Client: The site on UPF0122 protein Taci_1419, a protein from Synergistales, poses a mixed chemical problem. Its helices offer a greasy surface of leucines and aromatic rings, but arginines and acids are scattered through it. A binder has to cover the grease without stranding a charge or setting like charges against each other. The binder here is a 68-residue minibinder.
Target sequence: MEDLLDERLRLCELYDLYGGLLTEKQRRAFELVVLEDCSLSEAAVELGVSRQGAHDLVQRSREHLVEAERALGVLEDRERLRGELKRLLDRYGSRLPGDFVEELSKLIGGEEGRDV
Starting binder sequence: MRRRRRRRRRIKIAKRLIKAAQFRRRIAKKNFTDGDPDNEEAIFNYIFAIVDSLPVLDEVRDLLKSAR

This is the structural model for those sequences.
Amino acid sequence: MEDLLDERLRLCELYDLYGGLLTEKQRRAFELVVLEDCSLSEAAVELGVSRQGAHDLVQRSREHLVEAERALGVLEDRERLRGELKRLLDRYGSRLPGDFVEELSKLIGGEEGRDV
Amino acid sequence: MRRRRRRRRRIKIAKRLIKAAQFRRRIAKKNFTDGDPDNEEAIFNYIFAIVDSLPVLDEVRDLLKSAR
Repeated sequence: MEDLLDERLRLCELYDLYGGLLTEKQRRAFELVVLEDCSLSEAAVELGVSRQGAHDLVQRSREHLVEAERALGVLEDRERLRGELKRLLDRYGSRLPGDFVEELSKLIGGEEGRDV
Repeated sequence: MRRRRRRRRRIKIAKRLIKAAQFRRRIAKKNFTDGDPDNEEAIFNYIFAIVDSLPVLDEVRDLLKSAR
């Protein structure tokens, strides 16, 4: 259950990084089915292809995204860098300037918003 | 053909940017791990190498988007 959700979230992150390597039809198919959660039948109508054609476009898009990450490792590297930075801050943060630690924390977890 | 050659070139450039950033981090990490654990300069340099790598990964993303 969690593995399927994690896989979908990872595919979305890969798409953000590598979507430019896909053909236009592959991007459209991925967006419709994976991001927007359209059925294959709905995506097929929008894409102007058969249901099997829509399925094949989505599968090919997934394969290309996974292959790009295997070749470049950008997502894995980014995740590892943030994890390593967090470990260093946890261990050494009290020995570093406070404003420097504050900036690093933004890189690890994103900005902490304030209510207005 | 031209799009395919352009895509291959962008991937090659992306690999070089990633490798250069990885190399700098590995040097800084080695200096940190091999040195005195209380050496604050080595700690700061390693953190800085990590921080500098994050914008390189964003440049790679943008470069790959131009490969369309």

Consultant: Two binder helices do most of the work in the starting model. On helix 1, binder I11 meets target L21, and binder F32 meets target L88 and Y92. On helix 2, binder I47, I50, V51 and L54 cover target leucines, while binder Y46 hydrogen-bonds to target E84. Everything here, shapes and verdicts alike, is computed from predicted complexes and their modelled interfaces; nothing is measured. The starting design is the first baseline.

Client: The first candidate carries one mutation near the end of binder helix 2, L64->F. How does it fare?

Consultant: It is predicted to be damaging, by a plain margin, so the baseline stays. Binder L64 rests against target Y18. F64 keeps that contact and adds target L21 and L72, so the contacts don't explain the loss. Touching more of the target is evidently not enough by itself.

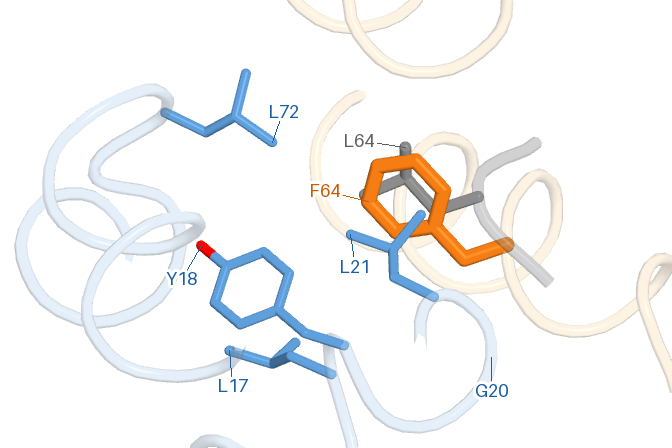
Binder L64->F, old side chain gray and new one orange, with target L17, Y18, G20, L21 and L72 in blue. Each close-up shows one of several predicted models, with close polar atoms joined by dashes; some don't hold up in repeat predictions, and the text doesn't count them.

Client: The next candidate changes another helix 2 leucine, L57->F. What does the model say?

Consultant: This one is predicted to be advantageous, and it becomes the baseline. Binder L57 touches target V74 and R78; F57 holds both and also reaches D77 and L81. A likely reason is size: the larger aromatic side chain covers more of this mixed patch. Since the mutation stands alone, the predicted gain belongs to it.

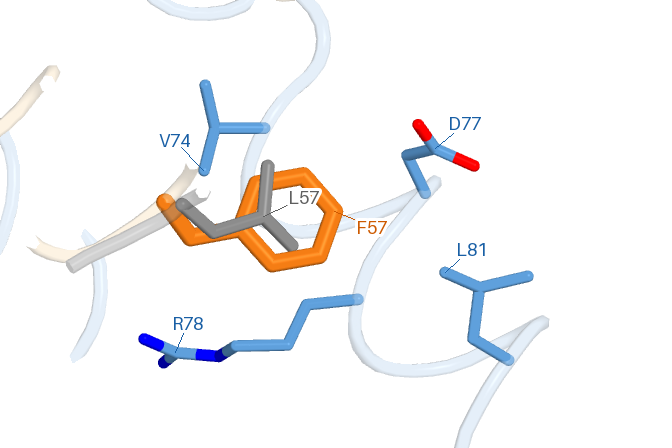
Binder L57->F beside target V74, D77, R78 and L81.

Client: Now three mutations together: R4->K on helix 1, with I43->L and P55->R on helix 2. Is this candidate more or less likely to bind?

Consultant: More likely, by the model, and the baseline moves to it. The contacts give little reason why. Neither binder residue 4 nor 55 has a steady target contact before or after, and L43 meets target Y92 just as I43 does. Nearby, binder L54 gains contact with target R78 and L81, while binder Q22 loses a hydrogen bond to target D77. The credit can't be divided among the three.

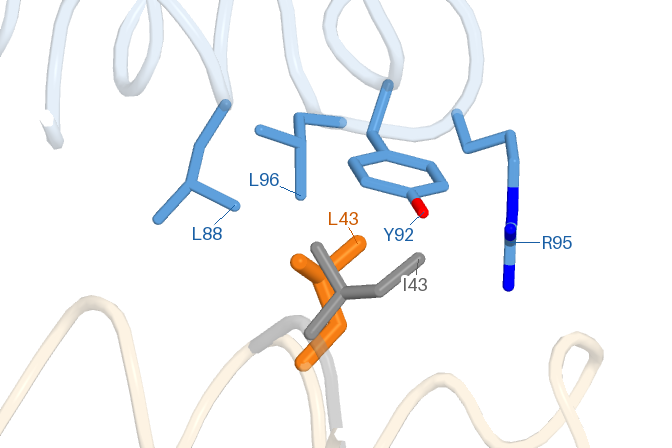
Binder I43->L beside target L88, Y92, R95 and L96.

Client: What happens at the binder's last residue with R68->A?

Consultant: The mutation is tolerated, with essentially no predicted change, and the baseline stays. In this baseline, binder R68 makes no steady contact with the target, and A68 only brushes target R27. Removing a positive charge that has no acidic partner probably costs little.

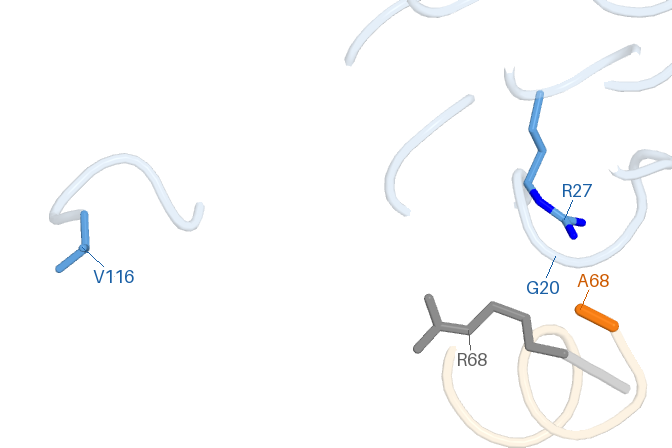
Binder R68->A beside target G20, R27 and V116.

Client: The next candidate alters the loop between the helices, P37->R. Where does that leave it?

Consultant: Level with the baseline, which is kept. The backbone of binder residue 37 hydrogen-bonds to target R95 both before and after. The new arginine side chain adds a hydrogen bond to target Y92, yet the model shows no gain from it. An extra polar contact here doesn't guarantee stronger predicted binding.

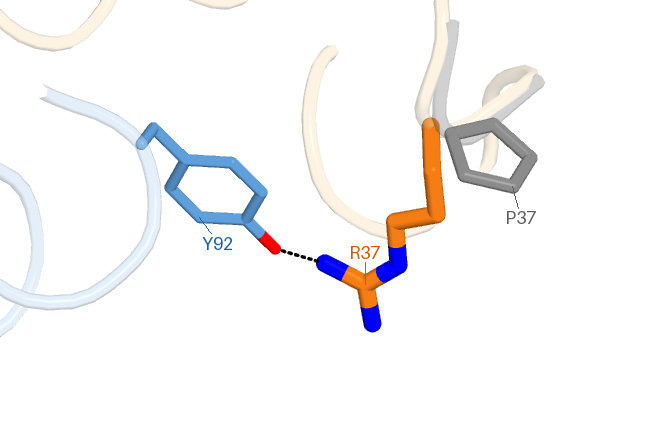
Binder P37->R beside target Y92.

Client: Three helix 2 mutations come next: E40->K/R61->M/L64->R. What is the verdict?

Consultant: The combination is predicted to be severely damaging, and the baseline stands. Binder R61 starts with a salt bridge to target D16 and contact with L17. M61 gives up the salt bridge for greasy contact with target L17, Y18 and V74. R64 still lies against target Y18 and L21, and residue 40 stays at the edge of target R95. Losing the charge pairing with D16 may be part of the cost, but no single mutation is isolated.

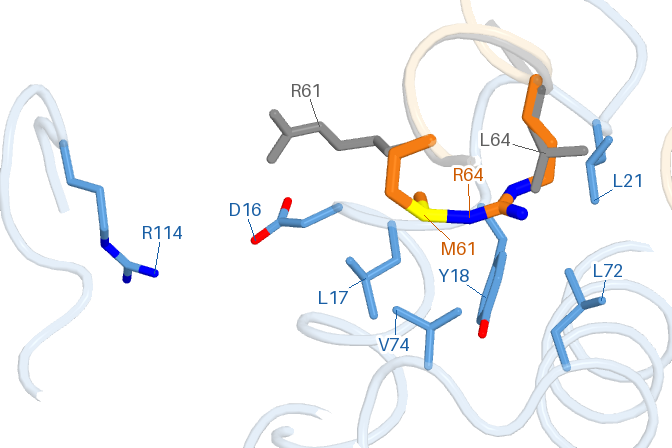
Binder R61->M and L64->R beside target D16, L17, Y18, L21, L72, V74 and R114.

Client: Another combination: K15->P on helix 1, with I50->E and K65->F on helix 2. Does the model accept it?

Consultant: No, it predicts a large loss, and the baseline is unchanged. Binder P15 keeps target L72 but loses A71, while F65 settles against target G19 and G20. Binder I50 sits on target L81; E50 touches L81, L85 and the acidic E84. Placing a negative charge among leucines and beside another acid is a plausible problem, though the other two mutations may share the blame.

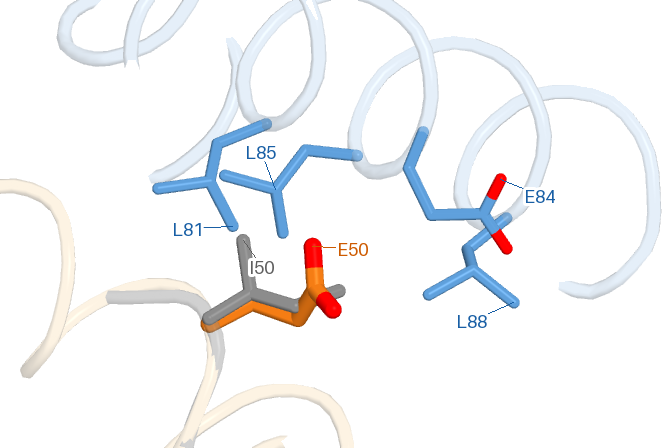
Binder I50->E beside target L81, E84, L85 and L88.

Client: What about R3->M/Q22->N on helix 1 with L54->Y on helix 2?

Consultant: The set is tolerated, and the baseline stays where it is. Binder L54 touches target R78, L81 and R82. The Y54 side chain instead hydrogen-bonds to the backbone of R78 and R82, and rests on R78 and L107. Binder M3 loses a faint contact with target T23, N22 stays at the edge of D77, and binder R25 loses its salt bridge to D77. Gains and losses may simply offset each other.

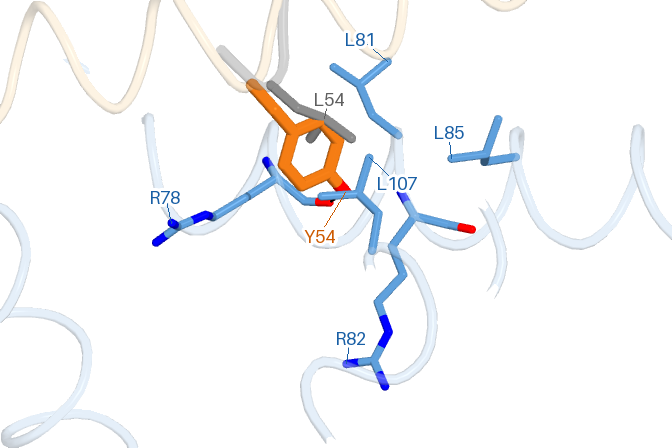
Binder L54->Y beside target R78, L81, R82, L85 and L107.

Client: A single mutation on helix 2 follows, F48->Y. Better, worse or neither?

Consultant: Neither: the model sees no real change, and the baseline holds. Binder F48 has no steady target contact, whereas Y48 lies against target F100. Both side chains are aromatic and similar in size, so a small effect is unsurprising.

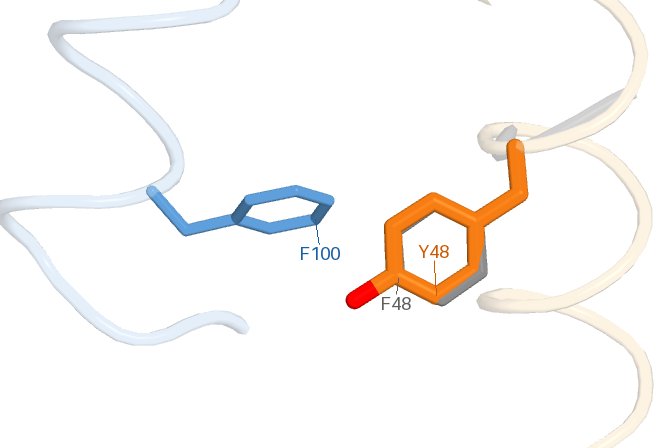
Binder F48->Y beside target F100.

Client: The next candidate combines F32->Y on helix 1 with Y46->G/V51->A on helix 2. How does it do?

Consultant: It is far less likely to bind, by the model, and isn't carried forward. Binder Y46 hydrogen-bonds to target E84 and covers E84 and L88; G46 has no side chain to do either, which probably hurts. A51 shifts from target L107 to L85. Y32 keeps target Y92, adding a hydrogen bond to it and contact with L88. Because the three arrive together, the loss can't be pinned on G46 alone.

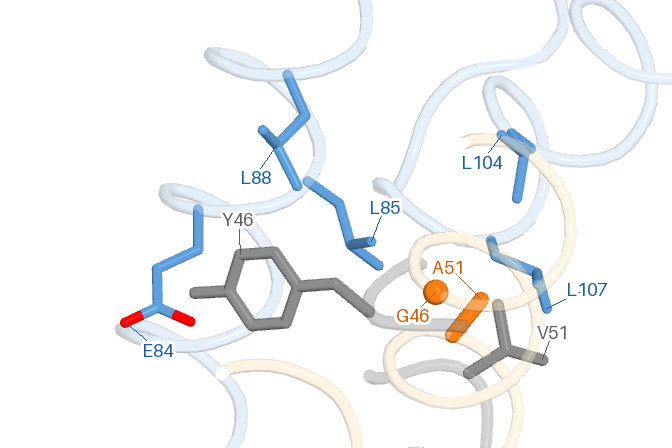
Binder Y46->G and V51->A beside target E84, L85, L88, L104 and L107.

Client: What if binder residue 32 becomes leucine instead, as the only mutation, F32->L?

Consultant: That is tolerated, with no meaningful shift, so the baseline remains. Binder F32 covers target Y92; L32 gives that up and only grazes target L88. Elsewhere, binder K29 forms a salt bridge with target E84, which may compensate. An aromatic ring at this position doesn't look essential.

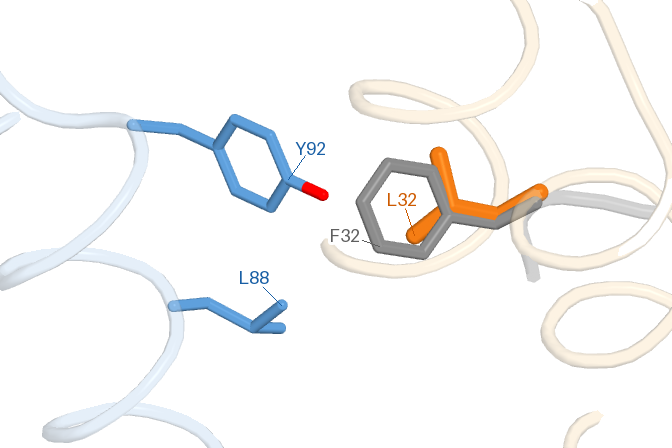
Binder F32->L beside target L88 and Y92.

Client: Now R10->A on helix 1, with I47->M/D58->R on helix 2. Which way does this candidate go?

Consultant: Upward: the combination is predicted to be advantageous and becomes the new baseline. Binder I47 touches target L85, F100 and L104. M47 lets go of F100 but keeps the other two and reaches L88, L89 and L96, perhaps because its side chain is longer and more flexible. Binder residue 10 has no steady contact either way, and R58 ends up near target R114, a like charge. M47 is the clearest change, but it isn't proven to be the cause.

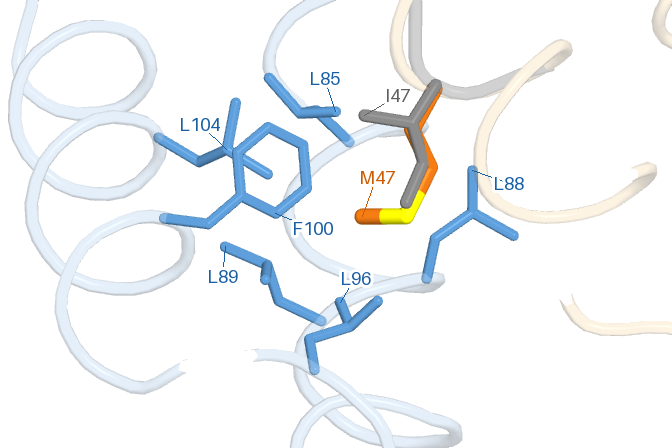
Binder I47->M beside target L85, L88, L89, L96, F100 and L104.

Client: Back at the last residue, what does R68->K do?

Consultant: It makes no appreciable difference, and the baseline is kept. In this baseline binder R68 lies against target G20 and R27, and K68 does the same. Both carry a positive charge close to that of R27, so the swap preserves the local chemistry.

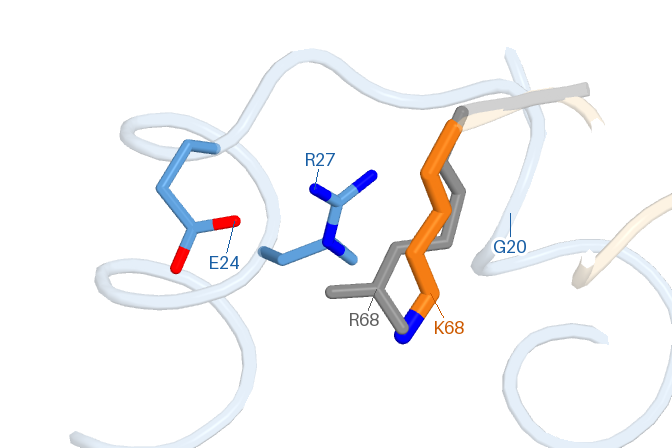
Binder R68->K beside target G20, E24 and R27.

Client: Three helix 2 positions change at once in the next candidate: M47->F/F57->R/L64->I. What is predicted?

Consultant: A large predicted loss, so the baseline stays. Binder F57 covers target V74, D77, R78 and L81, but R57 keeps only V74. F47 still spans the leucines and adds target Y92, and I64 keeps Y18 and L21 while adding G20. The shrunken contact at 57 is the likeliest weakness, though this set doesn't isolate it.

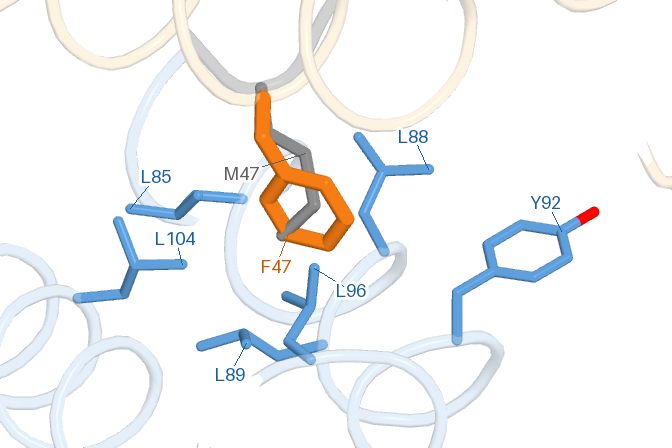
Binder M47->F beside target L85, L88, L89, Y92, L96 and L104.

Client: Three tyrosines come next, R3->Y/F32->Y on helix 1 and K65->Y on helix 2. Does the model favor them?

Consultant: It is indifferent; they are tolerated as a group, and the baseline doesn't move. The Y65 side chain hydrogen-bonds to the backbone of target Y15, D16 and G19, where K65 only skims D16 and G20. Y3 contacts target T23 instead of sitting near R27, and Y32 adds L88 to its contact with Y92. Why these additions bring no gain isn't clear from the contacts.

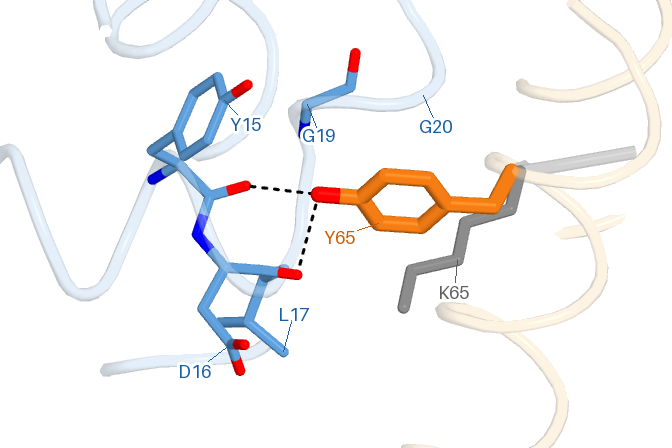
Binder K65->Y beside target Y15, D16, L17, G19 and G20.

Client: And the helix 2 combination Y46->F/I50->V/R61->G?

Consultant: It is predicted to be damaging, plainly rather than drastically, and the baseline survives. F46 still covers target E84 and L88 but loses the hydrogen bond to E84. The smaller V50 keeps L81 and L85 without E84. G61 loses everything binder R61 has: contact with target D16 and L17, and the salt bridge to D16. Lost polar partners are a reasonable explanation, but the shares can't be separated.

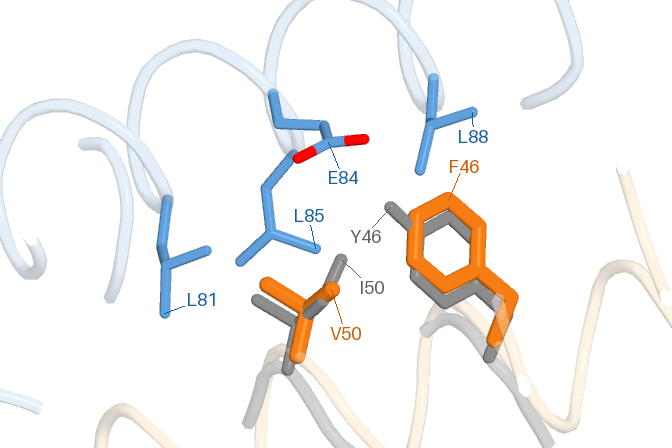
Binder Y46->F and I50->V beside target L81, E84, L85 and L88.

Client: Which design is the best overall, and how does it compare with the start?

Consultant: The last baseline, carrying R4->K, R10->A, I43->L, I47->M, P55->R, L57->F and D58->R. It is predicted to be far better than the start; whether it binds in reality is unknown.
Final binder sequence: MRRKRRRRRAIKIAKRLIKAAQFRRRIAKKNFTDGDPDNEEALFNYMFAIVDSLRVFREVRDLLKSAR

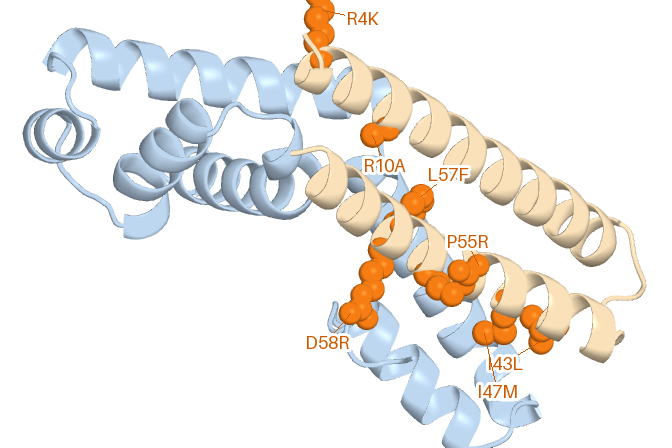
The whole final complex, target pale blue and binder pale orange, with the side chains that differ from the start as orange spheres.

Client: So what does this target want from a binder?

Consultant: Mostly a well-fitted greasy face on helix 2, with a few polar partners. The predictions favor phenylalanine at binder position 57, against target V74, D77, R78 and L81; this is the best-supported lesson, because leucine to phenylalanine is tested alone. At 47, a flexible hydrophobic side chain such as methionine suits the target leucines, though its benefit comes within a group. At 50, isoleucine looks preferable to glutamate or valine, again from combined mutations.

Polar partners matter too. Tyrosine at 46 serves target E84 and L88, and arginine at 61 pairs with target D16. Every candidate that replaces either one scores worse, but always alongside other mutations. At 64, leucine is the safe choice: phenylalanine alone is damaging, and arginine and isoleucine both appear in failing groups.

Other positions are more forgiving. Residue 68 accepts alanine or lysine, 32 accepts leucine, 37 accepts arginine and 48 accepts tyrosine, each tested singly. What to avoid, as far as the predictions go, is an acid at 50, an arginine at 57, a glycine at 46 or 61, and the assumption that more contacts always mean stronger binding.